# Antibody design against MinC

The target was the probable septum site-determining protein MinC from Prochlorococcus marinus subsp. pastoris.

Target sequence: MKLILRGIANEFIKSFSFKNFEIDQNFFDKLITKEAPAAANLITENEKINSYELAKLKLILEKHFIKLSNIYSNNRETVLSGKSLKINSTFLKIKDLENQLPLDPSYLKKDILHKGTVRSGDRISSNGDLFIIGDVNPGAIISANNNVYVWGKLFGIAFAGKNGNKNASVASLYLNPLQLRICEIVAIGPKEKPKGQHPEIAILEDNKIIIKPYFLNQNL

Starting Fv, numbered sequentially along its heavy (H:) and light (L:) chains: VH: EVQLVQSGAEVKKPGSSVKVSCKASGGTFSSYIISWVRQAPGQGLEWMGEIIPIFGTAYYAQKFQGRVTITADESTSTAYMELSSLRSEDTAVYYCAREGYSSGYYFDYWGQGTLVTVSS VL: NFMLTQPHSVSESPGKTVTISCTRSSGSIASNYVQWYQQRPGSAPTTVIYRDNQRPSGVPDRFSGSIDSSSNSASLTISGLKTEDEADYYCQSYDSSNLDYVFGGGTKLTVL

Backbone model:
């Protein structure tokens, strides 16, 4: 499901799942500026969402001074749940839900922050940047349209720039992936483990994945 | 061994700002997450926010959003916390603390604390 | 946010065992790891337990941590109490919903 956030000059898209019902508060903190959004539309497809779940979303948005103005859904029970909360709610066919999205492709990019270990068999995919606070175990797969950042040990598979962004990067505190992919270029992890905890960043340079020490921006 | 050394005590008037420094030594500063935690006299601990260098950003507790700014200078291995629009209830000892990594969120090293007194 | 509730004070004699409780008000205590900090008067806190039941290097094995899901609580147990254990003790856990580090109110341990 998708949340369309509308500010004065800009619209933003946040993808999320009620399975992980916690909305990343750091996303909203970054939006608290003069251009911070004041309204939101919820777009869902087949997801059945009850009035309790919608009420929780409404309260979280209101905590950040954002009004949940509209719900567009292909699920009739979700529409009824929205109406029970006095939120404008409209049933739409899946094809018509696309007409509620911003036309600018830059608004389709959504960052994900994940706190916790990504376990073997887990897959996390972001349409923007992916931020992990925790380890990425062997057998886990993490991917992003843009950058992948891991505050922890990266042992699994990481895929940055999966939509063709050659400027994408992968960074972690301990960069020891089973496989590293940036755009279409693949590298198998080194035979030797990194010594100590030195943050590293992987980038594309001359169609090769190059690993460098990663340093904080000096102006931060 | 990691050490965090903070700037000295300050006395401030209501409505002013304070900027406390936290110089880290030992280990790799760019891998640190530095949190700020305060303790009012006779009270418990309260988390204010953190800077996550690898993400290139800082994150703040909702209570302090808009009044606190956390920054870092890697060249000096120093984190800073600036609290604006000071009130008498902001009188506290301010600690910086390093966060441990891997699936846990805990403070494994603490600075010595900086007393900030806000009085007329 | 959820709250972490600790007893205000506990006291016990040297050589005895004390248990300090930390009860979470809403949501499961098992949702995130629980840490325990020791703070002596005039000093910065130090970690005595992290990730529910782990001890940092240099912390004696007479300090232990546990989780009780049925009472929705964590516990710090200090056996063989010494006078040097007299301090304030804080539990702490992460609030994923509000992206906040929540501390308990603290427990003053007196060793008499």
């Amino acid at each position: 499901m998708k949340l369309i956030l509308r500010g004065i000059a800009n619209e933003f898209i946040k993808s999320f799942s009620f399975k992980n019902f916690e909305i990343d508060q750091n996303f909203f903190d970054k939006l608290i500026t003069k251009e911070a959004p004041a309204a939101a539309n919820l777009i869902t497809e087949n997801e059945k969402i009850n009035s309790y779940e919608l009420a929780k979303l409404k309260l979280i948005l209101e905590k950040h001074f954002i009004k949940l103005s509209n719900i567009y859904s292909n699920n009739r029970e979700t529409v009824l749940s929205g109406k029970s909360l006095k939120i404008n709610s409209t049933f739409l066919k899946i094809k018509d839900l696309e007409n509620q999205l911003p036309l600018d492709p830059s608004y389709l990019k959504k960052d994900i922050l994940h706190k916790g270990t990504v376990r073997s068999g887990d897959r996390i995919s972001s349409n923007g940047d992916l931020f992990i606070i925790g380890d990425v175990n062997p057998g886990a797969i993490i991917s992003a349209n843009n950058n992948v950042y891991v505050w922890g040990k990266l042992f699994g598979i990481a895929f940055a720039g999966k939509n063709g962004n050659k400027n994408a990067s992968v960074a972690s505190l301990y960069l020891n992936p089973l496989q590293l992919r940036i755009c279409e270029i693949v590298a198998i992890g080194p035979k030797e483990k990194p010594k100590g905890q030195h943050p590293e960043i992987a980038i594309l340079e001359d169609n090769k994945i190059i690993i460098k020490p990663y340093f904080l921006n000096q102006n931060l | 061994e990691v050490q965090l050394v903070q700037s000295g005590a300050e006395v401030k008037k209501p409505g002013s700002s304070v900027k406390v420094s936290c110089k880290a030594s030992g280990g790799t500063f760019s891998s640190y997450i530095i949190s700020w935690v305060r303790q009012a006299p006779g009270q418990g601990l309260e988390w204010m926010g953190e800077i996550i260098p690898i993400f290139g950003t800082a994150y703040y507790a909702q209570k302090f959003q808009g009044r606190v700014t956390i920054t870092a200078d890697e060249s000096t291995s120093t984190a800073y916390m600036e609290l604006s629009s000071l009130r008498s209830e902001d009188t506290a000892v301010y600690y910086c603390a390093r966060e441990g990594y891997s699936s846990g969120y805990y403070f494994d090293y603490w600075g010595q604390g900086t007393l900030v007194t806000v009085s007329s | 946010n959820f709250m972490l509730t600790q007893p205000h004070s506990v006291s016990e004699s040297p050589g005895k065992t004390v248990t300090i409780s930390c009860t979470r008000s809403s949501g499961s205590i098992a949702s995130n790891y629980v840490q325990w900090y020791q703070q002596r008067p005039g000093s910065a806190p130090t970690t005595v337990i992290y990730r529910d039941n782990q001890r940092p290097s240099g912390v004696p094995d007479r300090f232990s941590g546990s989780i009780d899901s049925s009472s929705n609580s964590a516990s710090l147990t200090i056996s063989g109490l010494k006078t040097e254990d007299e301090a304030d003790y804080y539990c702490q856990s992460y609030d994923s919903s509000n992206l906040d580090y929540v501390f308990g109110g603290g427990t003053k341990l007196t060793v008499l």

No binder here was made or tested; all structures and binding effects were predicted.

## Step 1

Our calculations indicated that changing H:Ser102 to Gly and L:Ser31 to Arg was neutral toward complex formation. Neither this variant nor the starting design could be placed reliably on MinC, so there were no contacts to compare. The starting design was retained.

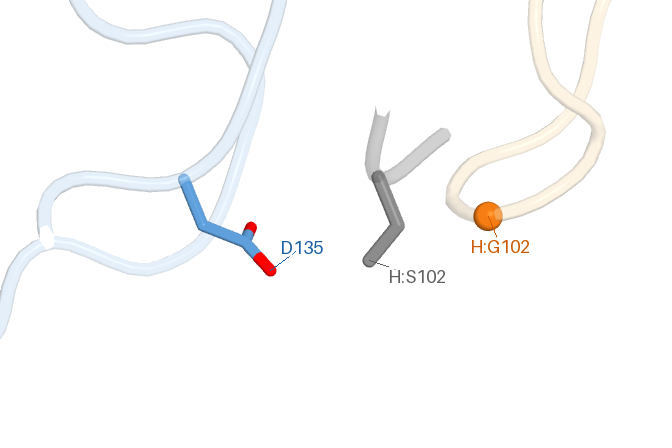
H:Ser102 to Gly is shown with target Asp135, with the old side chain gray, the new residue orange and the target blue. Dashes in these pictures mark polar contacts in a single prediction; the text counts only contacts that most of the models share.

## Step 2

H:Ser103 to Arg was evaluated for its effect on binding, and the prediction was favorable. The binder now had a defined pose, with this CDR-H3 arginine lying against target His64. Its longer reach may have helped the loop settle. This became the best design so far.

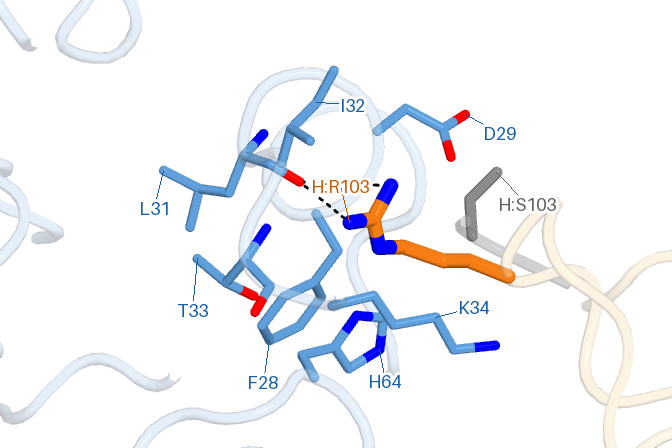
H:Ser103 to Arg is shown in the new pose with target Phe28, Asp29, Ile32 and His64.

## Step 3

Given H:Ser102 to Gly, H:Arg103 to Ser and L:Gln35 to His, predicted binding stayed level. H:Ser103 traded the packing against target His64 for a hydrogen bond to target Asp29, and L:Tyr94 gained contact with target Ile60, perhaps offsetting the loss. Neither residue at L:35 engaged MinC steadily. The changes were not kept.

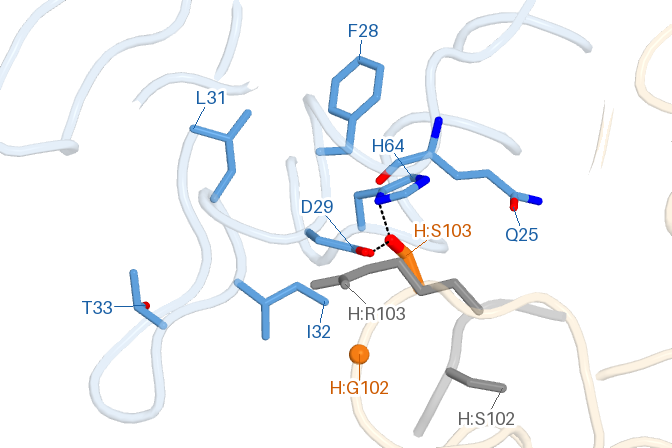
H:Arg103 to Ser and H:Ser102 to Gly appear with target Gln25, Asp29 and His64.

## Step 4

Our calculations indicated that H:Ser102 to Gly, H:Arg103 to Ser and L:Tyr94 to Trp together disfavored complex formation. L:Tyr94, in CDR-L3, had rested against target Lys63; now the pose was uncertain. Since step 3 tolerated both heavy-chain changes, the bulkier indole was the likeliest cause, though it was not isolated. The variant was dropped.

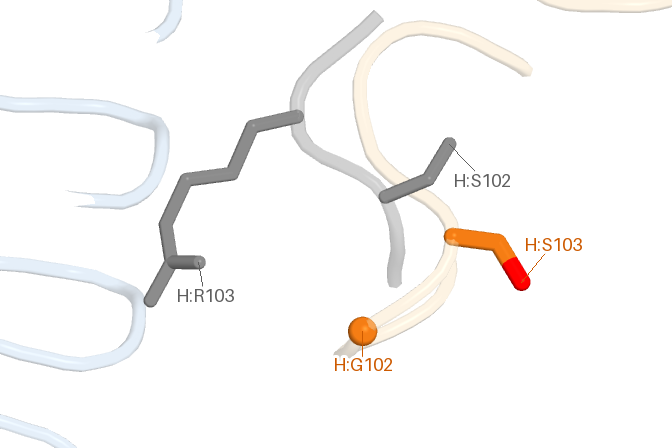
H:Arg103 to Ser and H:Ser102 to Gly are overlaid, with no target residue close enough to draw.

## Step 5

The combination of H:Gly100 to Pro, H:Ser102 to Gly and H:Arg103 to Ser was evaluated, and the predicted effect on binding was strongly unfavorable. CDR-H3 gave up the arginine that had met target His64, and no reliable pose remained. H:Gly100 had made no lasting contact, so the contacts did not explain so large a loss. The step 2 design stood.

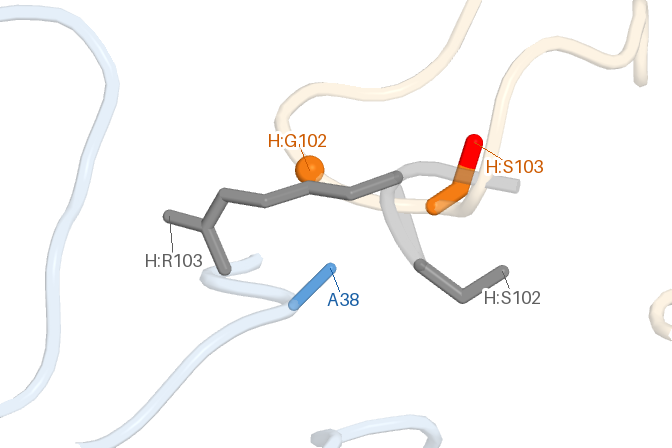
H:Arg103 to Ser and H:Ser102 to Gly are overlaid beside target Ala38.

## Step 6

With H:Ile33 to Glu, H:Glu50 to Phe and H:Thr57 to Asn, predicted binding dropped sharply. H:Ile33 in CDR-H1 had packed against target Lys63 and Phe65. In CDR-H2, H:Glu50 had formed a salt bridge with that lysine, and H:Thr57 a hydrogen bond with target Glu62. Disturbing both nonpolar packing and charge pairing plausibly cost the binder its defined pose, but no single change could be blamed. All were discarded.

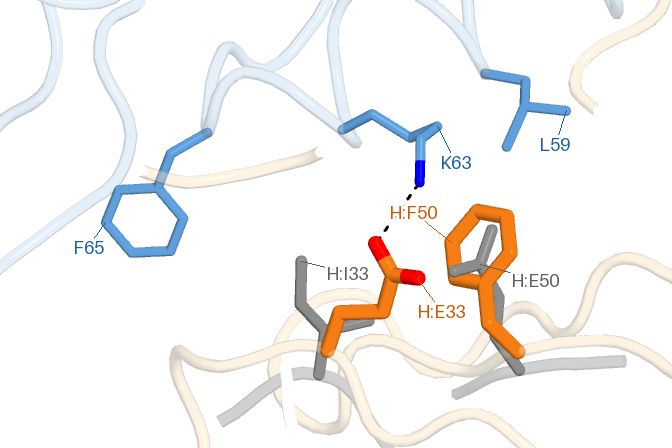
H:Glu50 to Phe and H:Ile33 to Glu appear with target Leu59, Lys63 and Phe65.

## Step 7

Calculations indicated that H:Ser102 to Gly, H:Arg103 to Ser and H:Gly104 to His were jointly neutral toward complex formation. H:His104 took over the packing against target His64 and hydrogen-bonded to the backbone of target Lys63. In apparent exchange, the pose shifted, and H:Phe55 and H:Thr57 lost their packing against target Ile66 and Glu62, respectively. Nothing was carried forward.

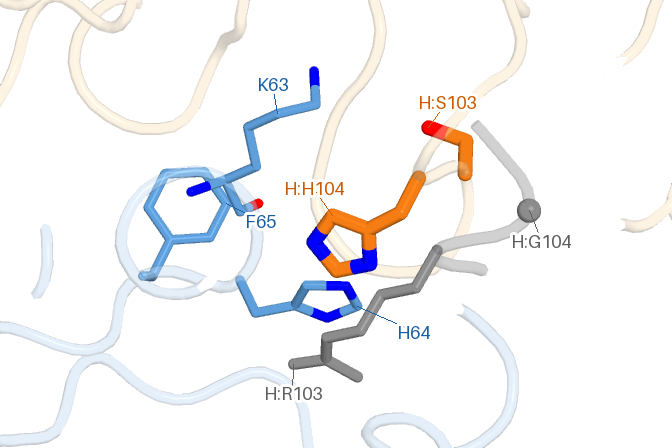
H:Arg103 to Ser and H:Gly104 to His are overlaid beside target Lys63, His64 and Phe65.

## Step 8

H:Gly100 to Pro, H:Ser102 to Gly, H:Arg103 to Ser and L:Tyr94 to Phe were evaluated together, and the binding prediction was favorable. In a shifted pose, H:Gly102 made a backbone-to-backbone hydrogen bond with target Lys63, whereas the serine had only grazed target Asp29. H:Tyr101 gained packing against target Glu62, Lys63 and Phe65, and the ring at L:94 moved from target Lys63 to the nonpolar Ile60. These gains apparently outweighed packing lost between H:Ile33 and target Phe65, and between H:Thr57 and target Glu62.

Only L:Phe94 distinguished this variant from step 5, so removing the hydroxyl mattered in this background. All four changes entered the best design so far.

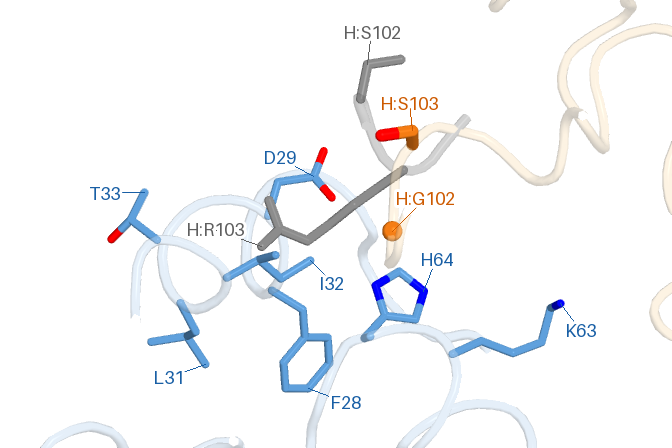
H:Arg103 to Ser and H:Ser102 to Gly appear with target Asp29, Lys63 and His64.

## Step 9

Given H:Ile33 to Glu, L:Arg51 to Leu and L:Leu99 to Ile, computed binding fell steeply, and the pose became unreliable. H:Ile33 had contacted target Lys63, L:Arg51 in CDR-L2 had formed a salt bridge with target Asp29, and L:Leu99 in CDR-L3 had nestled against target Lys56, Leu59 and Ile60. An added charge, a lost ion pair or altered branching could each have hurt. The set was rejected.

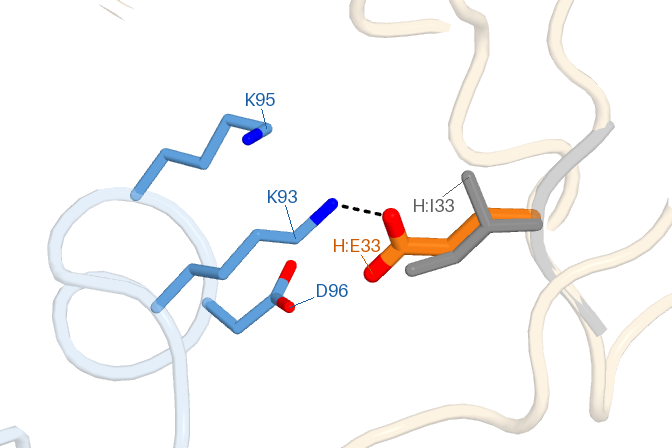
H:Ile33 to Glu is overlaid beside target Lys93, Lys95 and Asp96.

## Step 10

Our calculations indicated that H:Gly27 to Tyr with L:Phe94 to Tyr was neutral toward complex formation. The ring at L:94 returned from target Ile60 to Lys63, while H:27 in CDR-H1 had no steady partner before or after. Only H:Tyr27 separated this variant from the much poorer one in step 5, a gap its contacts did not explain. The step 8 design stood.

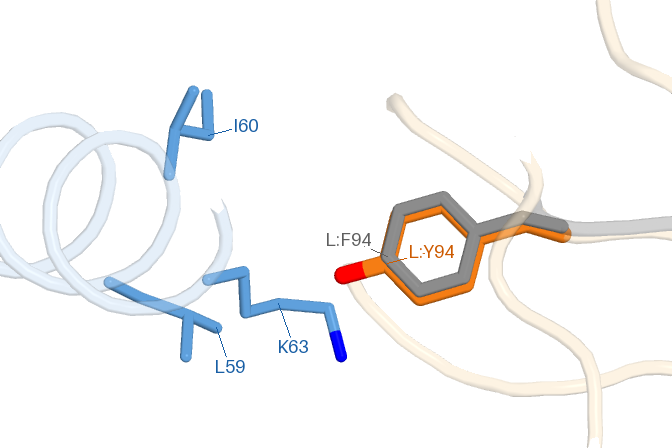
L:Phe94 to Tyr appears with target Leu59, Ile60 and Lys63.

## Step 11

H:Ile33 to Gln with H:Thr57 to Ala was evaluated, and the binding prediction was strongly unfavorable. Glutamine still touched target Lys63, but alanine lacked the hydroxyl to bond with target Glu62. CDR-H2 lost contacts with target Pro37, Glu62 and Phe65 and moved toward Trp151, Leu173 and Leu220. Either original residue may have helped anchor the earlier pose, and both were retained.

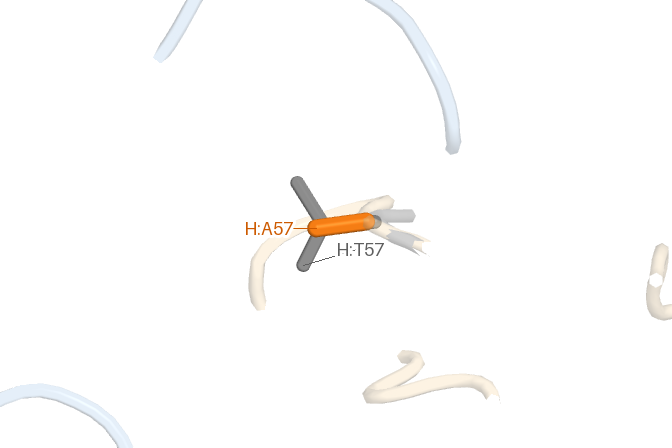
H:Thr57 to Ala is overlaid in the new pose, with no target residue within drawing range.

## Step 12

With H:Gly27 to Tyr, H:Ile54 to Tyr and L:Phe94 to Tyr, predicted binding rose. Only H:Tyr54 distinguished this variant from step 10, which pointed to that CDR-H2 change. Like isoleucine, it lay against target Pro37 and Phe65, but its aromatic face may have fitted those rings better. L:Tyr94 now reached both target Ile60 and Lys63, while H:Phe55 lost target Ile66. All three changes were carried forward.

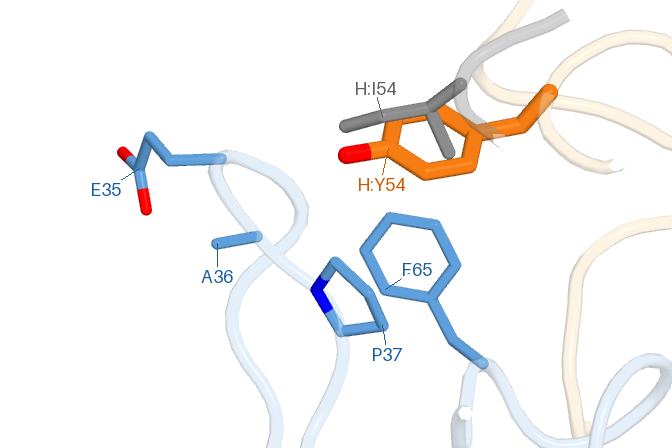
H:Ile54 to Tyr appears with target Glu35, Ala36, Pro37 and Phe65.

## Step 13

Calculations indicated that H:Gly102 to Phe disfavored complex formation. The ring packed against target Ile32 and Phe65, and H:Ser103 and L:Ser97 gained hydrogen bonds to target Asp29 and Asn20, respectively. However, the backbone bond to target Lys63 disappeared, as did the contact between L:Tyr94 and target Ile60. Glycine probably allowed a close backbone approach worth more than the added contacts, and it stayed.

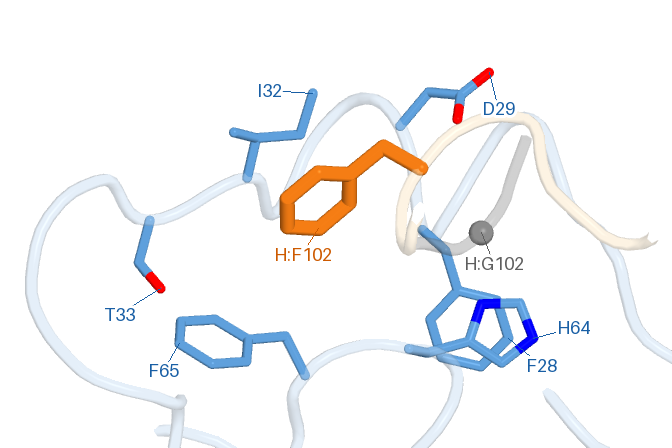
H:Gly102 to Phe is overlaid beside target Asp29, Ile32, His64 and Phe65.

## Step 14

H:Gly104 to Asn with H:Tyr105 to Asp was evaluated, and the binding prediction was neutral. Asparagine hydrogen-bonded to target Gln25, which glycine had only brushed, and neighboring CDR-H3 residues gained target Ile23 and Phe28. Aspartate, however, kept none of the tyrosine's contacts with target Lys63 and His64, and other packing along that helix thinned. Gains and losses seemed to cancel, and neither change was kept.

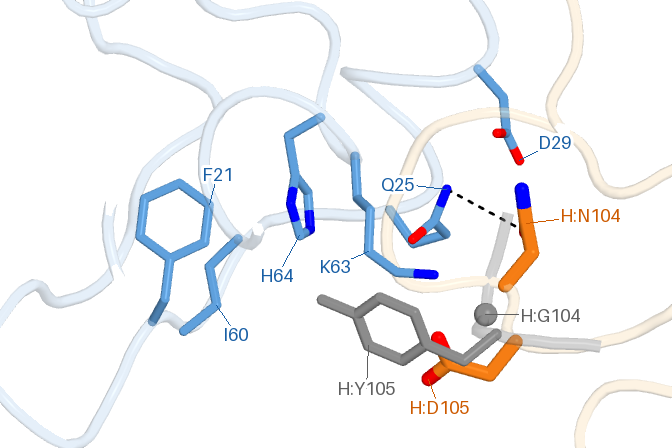
H:Tyr105 to Asp and H:Gly104 to Asn appear with target Gln25, Lys63 and His64.

## The final design

The best design overall came from step 12 and differed from the start by H:Tyr27, H:Tyr54, H:Pro100 and H:Gly102. It was predicted to bind far better, with moderate confidence in the modelled interface.

Final sequence: VH: EVQLVQSGAEVKKPGSSVKVSCKASGYTFSSYIISWVRQAPGQGLEWMGEIIPYFGTAYYAQKFQGRVTITADESTSTAYMELSSLRSEDTAVYYCAREPYGSGYYFDYWGQGTLVTVSS VL: NFMLTQPHSVSESPGKTVTISCTRSSGSIASNYVQWYQQRPGSAPTTVIYRDNQRPSGVPDRFSGSIDSSSNSASLTISGLKTEDEADYYCQSYDSSNLDYVFGGGTKLTVL

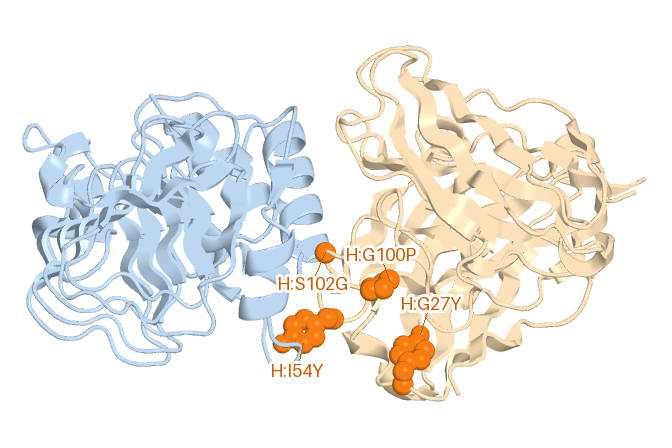
The final complex is shown with MinC pale blue, the binder pale orange and side chains that differ from the start as orange spheres.

## What MinC wants from a binder

The predictions favored a binder that surrounded target Lys63: acidic H:Glu50 and H:Glu99 for its charge, H:Ile33 and the tyrosines at H:101, H:105 and L:94 for packing, and a small H:Gly102 for its backbone. They also favored aromatic residues at H:54 and H:55 over target Pro37 and Phe65. The best models kept the hydrogen-bonding H:Thr57 at target Glu62, nonpolar L:Leu99 against target Leu59 and Ile60, and basic L:Arg51 opposite target Asp29.

Positions H:103 to H:105 tolerated several trades, and L:94 accepted Phe or Tyr depending on the background. The predictions disfavored bulky Phe at H:102. They also disfavored combinations that put Trp at L:94, made H:33 polar, replaced H:Thr57 or removed the salt bridges of H:Glu50 or L:Arg51, although none of those changes was examined alone.